User: How does this starting nanobody sit on its target, a monooxygenase?

Target: MYGLTVRWSLADAPADVEEQLRNYVHDTSLARFTGMPGLRFKTWRMRPGEWFEGTYVFATARARDDFAADFAAKAADSPGSRIIGAPPAHQETFEVVAVAEGGEGFSAGPGPALAPSDDHEH

Nanobody: QVQLVESGGGLVQAGGSLRLSCAASGFTASIVLTGWYRQAPGKEREFVAAIERLFSRTYYADSVKGRFTISRDNAKNTVYLQMNSLKPEDTAVYYCAVDTMFISPDPEDMDYWGQGTQVTVSS

Structure prediction before any mutation:
Amino acid sequence: MYGLTVRWSLADAPADVEEQLRNYVHDTSLARFTGMPGLRFKTWRMRPGEWFEGTYVFATARARDDFAADFAAKAADSPGSRIIGAPPAHQETFEVVAVAEGGEGFSAGPGPALAPSDDHEH
Amino acid sequence: QVQLVESGGGLVQAGGSLRLSCAASGFTASIVLTGWYRQAPGKEREFVAAIERLFSRTYYADSVKGRFTISRDNAKNTVYLQMNSLKPEDTAVYYCAVDTMFISPDPEDMDYWGQGTQVTVSS
Repeated sequence: MYGLTVRWSLADAPADVEEQLRNYVHDTSLARFTGMPGLRFKTWRMRPGEWFEGTYVFATARARDDFAADFAAKAADSPGSRIIGAPPAHQETFEVVAVAEGGEGFSAGPGPALAPSDDHEH
Repeated sequence: QVQLVESGGGLVQAGGSLRLSCAASGFTASIVLTGWYRQAPGKEREFVAAIERLFSRTYYADSVKGRFTISRDNAKNTVYLQMNSLKPEDTAVYYCAVDTMFISPDPEDMDYWGQGTQVTVSS
């Protein structure tokens, strides 16, 4: 599988950047990548005050390379860059050697990865 | 994944008004920018107006500033273009377009396009 990571520095970002990024991810970016052709999955990762990152796993090298080239060309116009006030610090591709699904399985949706404790509320 | 349906085009006299609508369906939560573009016969497609979904900024071509207003109704997933003080040079096919990745009004960056609606302004 074919990996891409895009990382922003948060060192000089606005004081409320983490809340704005969480809201953007939950309200908009999650929908953009849900069901996206060629994408296996994406994680949005953050260390508050330090960095924000999107990490992608694509099914094919072409899907990754096409996305990576388009993103690299337009990165300053991404909503993440607008929220942070800077373009990504770096963008890199990598080989995904393996993915293992643990005994708890995958949980798609907003982070933290806590499912609602009462899925019987319907 | 996003579908766009334009409406509100037609024939109007110079100085008149029209309101265009762009109704979005599908994965509309992914939309970050909605724009209106126009193409007159024999001319390149040109930017008219855009609105950010996330940050509420609006953008206008110089030729329409003060006459056209872009707005949105999030409950209906609809973007409007209010066109006032219309001129014969505003005659064109008007297209709605959206982007789901970048806040850039460049028509080459748009992911999804509507079919277009004709606006004709008679003198």

Reply: All structures and effects here are computed by comparing predicted interfaces, not measured. Numbering is sequential along each chain, with no antibody scheme.

The nanobody covers a mostly helical patch. In CDR3, Met101 rests against target Arg32, Phe33, Phe67 and Phe71, and Phe102 lies among Asp70, Phe71, Lys74, Asp77 and Ser78. Binder Ile103 pairs its backbone with target Asp77, while binder Asp109 forms a salt bridge with Lys74. In CDR2, Leu54 and Phe55 together cover target Tyr24, Thr28, Pro79, Arg82 and Ile83, and binder Glu52 pairs with Arg82. CDR1 adds contacts through Ser30 and Val32.

User: In which direction does D99N+F102Y push binding?

Reply: Upward, in the prediction, so this variant becomes the incumbent. Tyr102 keeps the old ring's neighbours and adds hydrogen bonds to target Asp70 and the Phe71 backbone. Binder position 99 has no steady contact before or after, and Thr100 loses a hydrogen bond to target Arg32. Since the mutations come together, neither can take the credit.

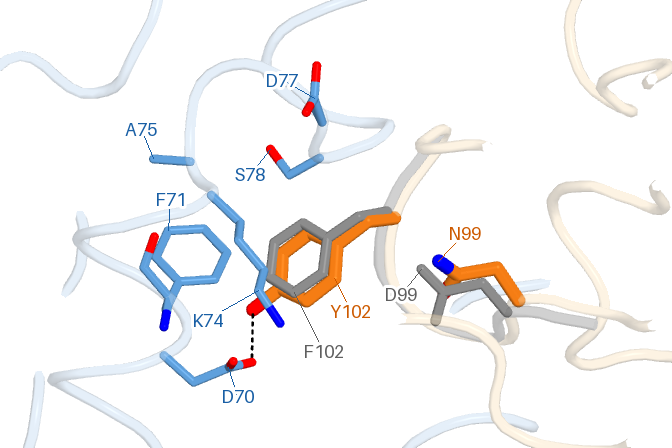
D99N+F102Y near target Asp70, Phe71 and Lys74, with old side chains gray, new ones orange and target residues blue. The close-ups each come from a single predicted structure, whose polar contacts are dashed; the text counts only contacts that most of the models share.

User: For T100L+Y102F, which way does binding change, if at all?

Reply: Downward: predicted binding deteriorates. Leu100 leans on target Arg32, where threonine makes a backbone hydrogen bond, and Phe102 gives up the tyrosine's hydrogen bonds. CDR1 contacts also shift, and binder Leu54 leaves target Tyr24. The lost polar contacts may matter, but this pair cannot show which.

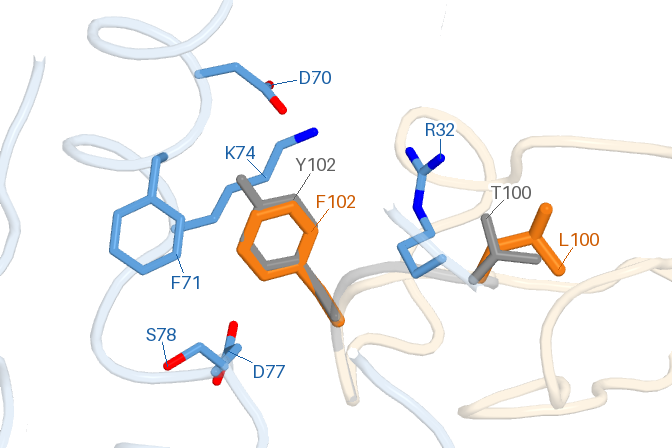
T100L+Y102F with target Arg32, Asp70 and Phe71.

User: Does Y102I raise binding?

Reply: It doesn't; it is predicted to lower it sharply. Tyr102 touches five target residues, whereas the isoleucine variant cannot be placed with confidence. A shorter, branched side chain probably substitutes poorly for a flat ring.

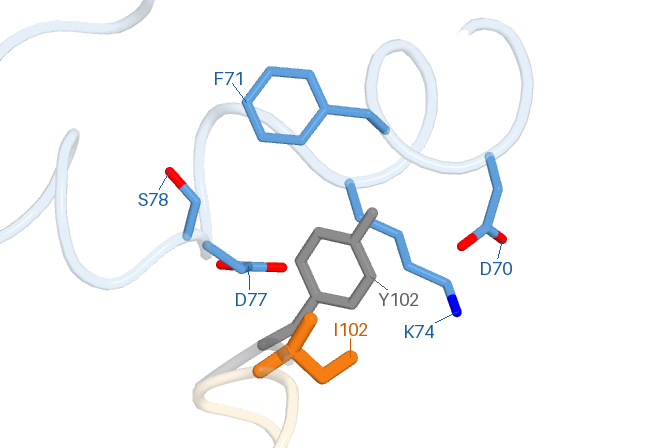
Y102I among target Asp70, Phe71, Lys74 and Asp77.

User: Does I103W weaken or strengthen the association?

Reply: It weakens it greatly, as modelled. Besides its backbone bond to target Asp77, Ile103 nestles against Pro79 and Arg82. No reliable arrangement emerges with tryptophan, which may be too bulky for a spot where the two backbones meet.

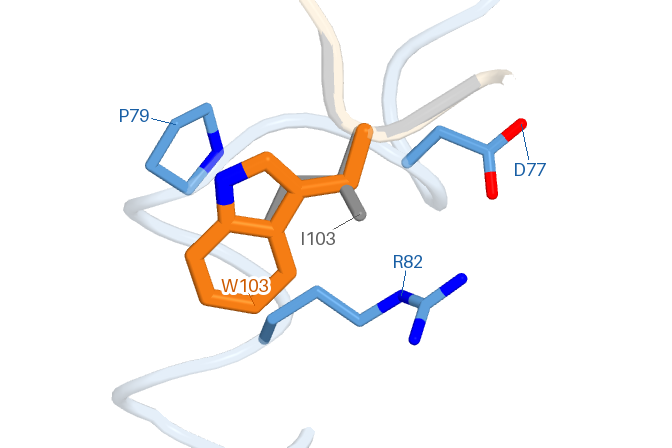
I103W beside target Asp77, Pro79 and Arg82.

User: Is F55V harmful or helpful to the complex?

Reply: Harmful, by prediction. Phe55 in CDR2 lies against target Arg82 and Ile83. Valine keeps no lasting contact, and neighbouring Leu54 loses target Pro79. The smaller side chain seems unable to reach this surface.

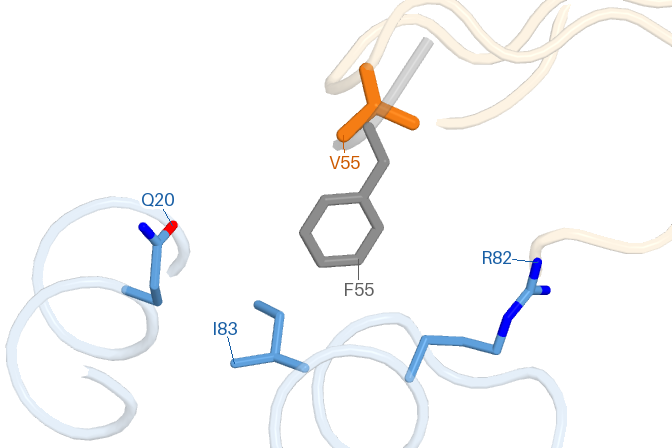
F55V with target Gln20, Arg82 and Ile83.

User: Does S30D+V32R favour binding or disfavour it?

Reply: It is expected to disfavour it strongly. In the incumbent, Ser30 touches target Ala31 and Arg32, and the binder's Val32 touches target Pro79. The variant's placement is uncertain. A long, charged arginine may suit the nonpolar proline poorly, though either mutation could be responsible.

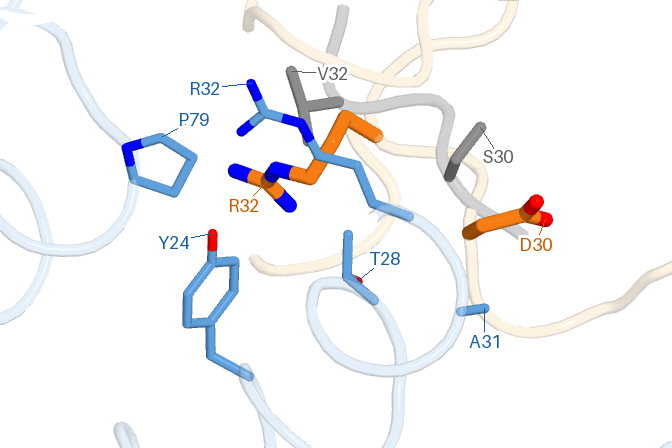
S30D+V32R near target Ala31, Arg32 and Pro79.

User: In which direction does I103L push binding?

Reply: Upward, as computed, making it the new incumbent. Leucine keeps the backbone bond to target Asp77 and the packing against Pro79 and Arg82, though the previous incumbent's backbone bond to Arg82 goes. Binder Phe55 now reaches Pro79, and Thr100 regains its hydrogen bond to target Arg32. Moving the side chain's branch away from the backbone may let the loops settle better.

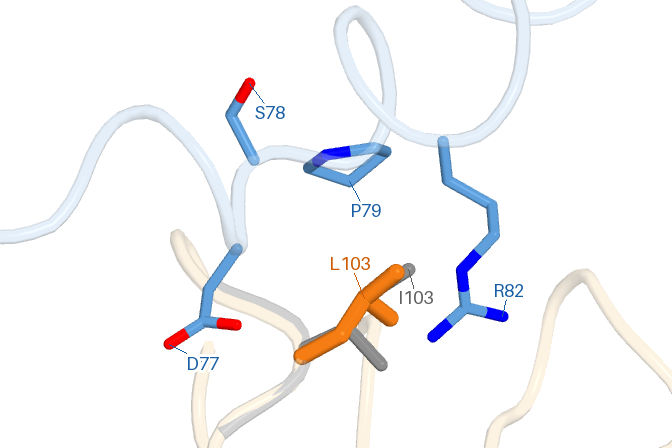
I103L with target Asp77, Ser78, Pro79 and Arg82.

User: For F27D+L103W, what is the direction of any change?

Reply: Downward: modelled binding deteriorates badly. Phe27 in CDR1 only grazes target Ala31 and Thr34, while Leu103 is central, and the variant has no trustworthy binding geometry. Tryptophan's earlier showing at 103 makes it the likelier cause, without clearing F27D.

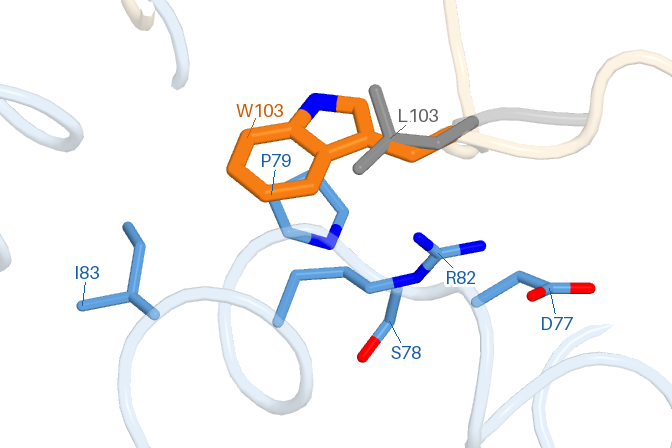
L103W beside target Asp77, Pro79, Arg82 and Ile83.

User: Say whether S104R raises binding.

Reply: It does in the prediction, and the mutation joins the incumbent. Serine scarcely reaches target Asp77, whereas arginine forms a salt bridge with it and lies against both Asp77 and Lys74. That apparently outweighs bringing a positive charge near Lys74. Binder Asp109 loses its packing against that lysine but keeps their salt bridge.

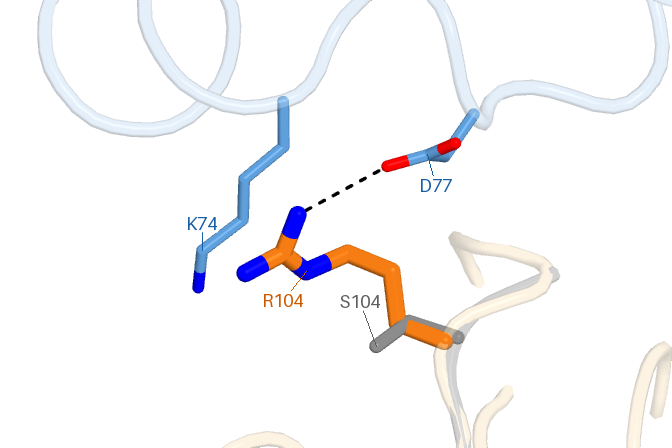
S104R with target Lys74 and Asp77.

User: Does V32Y+L103K weaken or strengthen the association?

Reply: It is predicted to weaken it severely. Binder Val32 and Leu103 both touch target Pro79, and with both replaced, no dependable complex forms in the model. Extra bulk at 32 or a charge at 103 could each spoil that nonpolar contact.

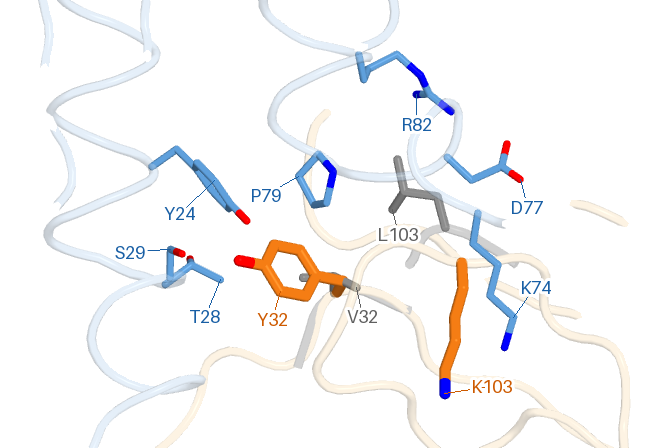
V32Y+L103K laid onto the incumbent's pose, near target Tyr24, Asp77, Pro79 and Arg82.

User: Is F55Y harmful or helpful?

Reply: Very harmful, as computed. Phe55 covers target Pro79, Arg82 and Ile83. Tyrosine keeps only Ile83 and gains a hydrogen bond to target Gln20, while binder Ser30, Leu54 and Thr100 each lose a contact. The hydroxyl may draw the ring out of place, so that one new bond costs several existing contacts.

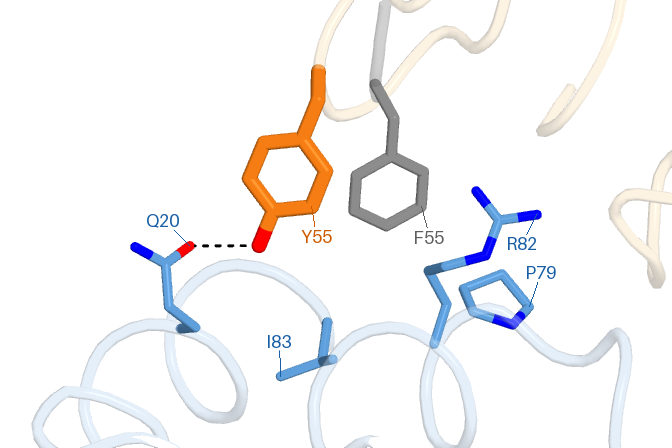
F55Y with target Gln20, Pro79, Arg82 and Ile83.

User: Does Y102F alone favour binding or disfavour it?

Reply: Neither, it seems from the prediction, so the incumbent keeps tyrosine. Phenylalanine loses the hydrogen bond to target Asp70 but still meets Phe71, Lys74, Asp77 and Ser78. The ring therefore appears to matter more than the hydroxyl. That points toward D99N and T100L in the earlier pairs, although the surrounding design now differs.

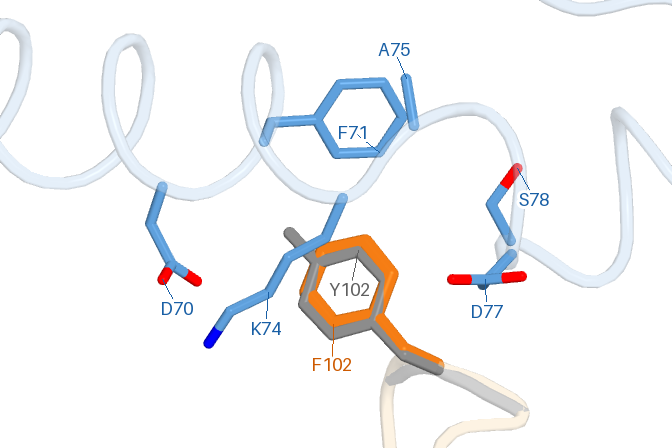
Y102F among target Asp70, Phe71, Lys74 and Ser78.

User: In which direction does R57W push binding?

Reply: Steeply downward, as modelled. Arg57 in CDR2 sits near target Arg82, so removing a like charge might seem useful, yet the tryptophan variant finds no convincing position. The contacts don't explain this result.

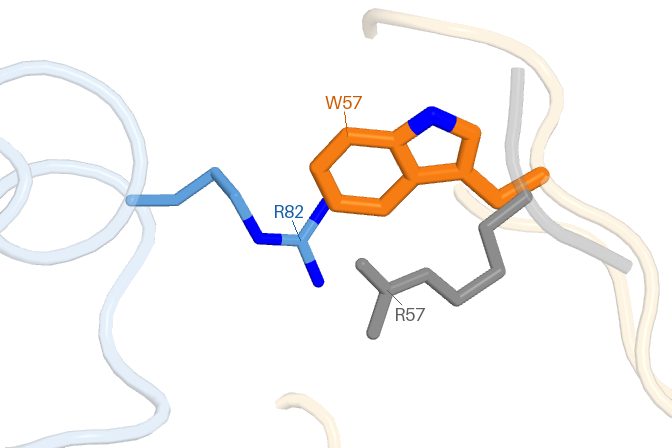
R57W laid onto the incumbent's pose beside target Arg82.

User: For V32A+Y102E, which way does binding move, if at all?

Reply: Downward: predicted binding falls a long way, and the variant's placement is unresolved. Alanine offers target Pro79 less surface than valine does, and glutamate replaces the ring with a negative charge near target Asp70 and Asp77. Either could contribute.

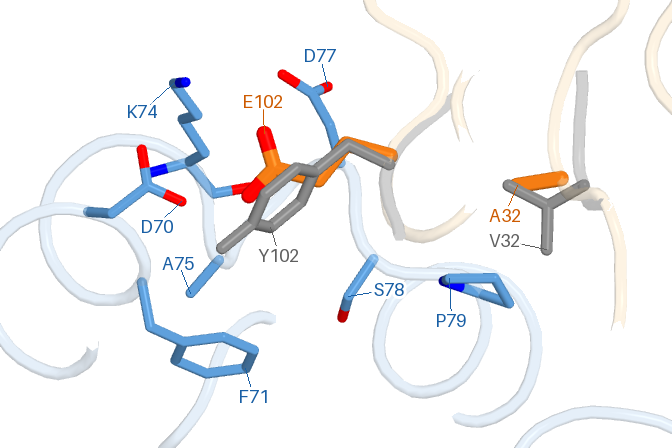
V32A+Y102E laid onto the incumbent's pose, with target Asp70, Lys74, Asp77 and Pro79.

User: Does Y102R raise binding?

Reply: It doesn't; computed binding drops heavily. Arginine could in principle pair with target Asp70 or Asp77, both neighbours of the tyrosine, but no credible complex appears. As with isoleucine, losing the aromatic ring is a plausible cause.

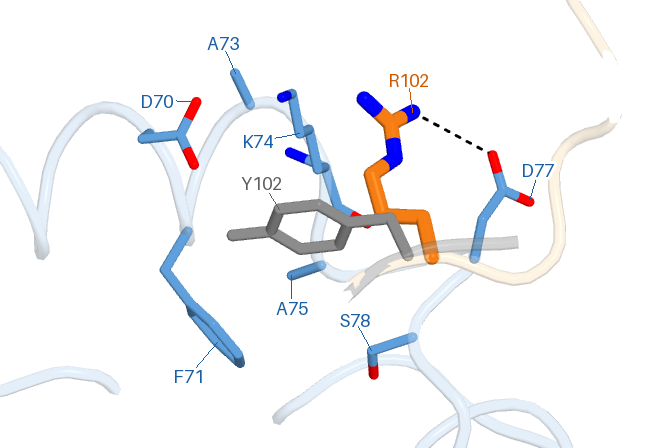
Y102R among target Asp70, Phe71, Lys74 and Asp77.

User: Which design comes out best overall?

Reply: The incumbent carrying D99N+F102Y+I103L+S104R, which is predicted to bind far better than the start and has a confidently modelled interface.

Its sequence: QVQLVESGGGLVQAGGSLRLSCAASGFTASIVLTGWYRQAPGKEREFVAAIERLFSRTYYADSVKGRFTISRDNAKNTVYLQMNSLKPEDTAVYYCAVNTMYLRPDPEDMDYWGQGTQVTVSS

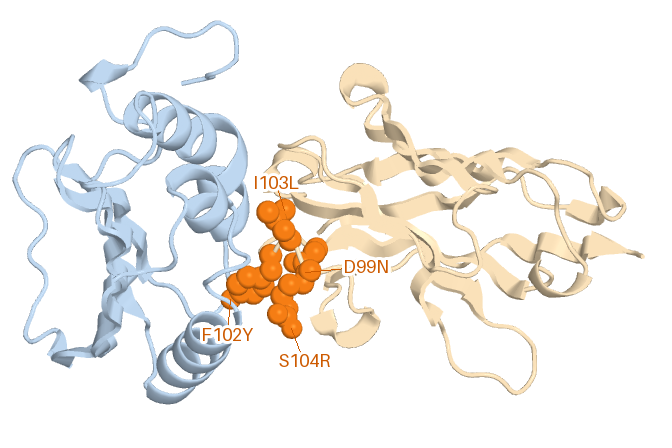
The whole final complex, with the target pale blue, the binder pale orange and side chains that differ from the start as orange spheres.

User: What does this target want from a binder?

Reply: The predictions favour an interface centred on CDR3. They call for an aromatic ring at 102, either tyrosine or phenylalanine, against target Phe71 and Lys74. At 103 they prefer a medium-sized aliphatic side chain, leucine over isoleucine, beside target Pro79, with its backbone paired to Asp77. At 104 they favour arginine, which reaches the same aspartate. In CDR2, phenylalanine at 55 suits the surface of target Pro79, Arg82 and Ile83.

Binder Glu52, Arg53, Leu54, Met101 and Asp109 also carry contacts, though no variant tests them. Asn99 is retained without being tested alone.

The predictions argue against isoleucine or arginine at 102, tryptophan at 103 or 57, and valine or tyrosine at 55. Keeping binder Ser30, Val32 and Thr100 and avoiding lysine at 103 also look prudent, though that evidence comes only from paired mutations.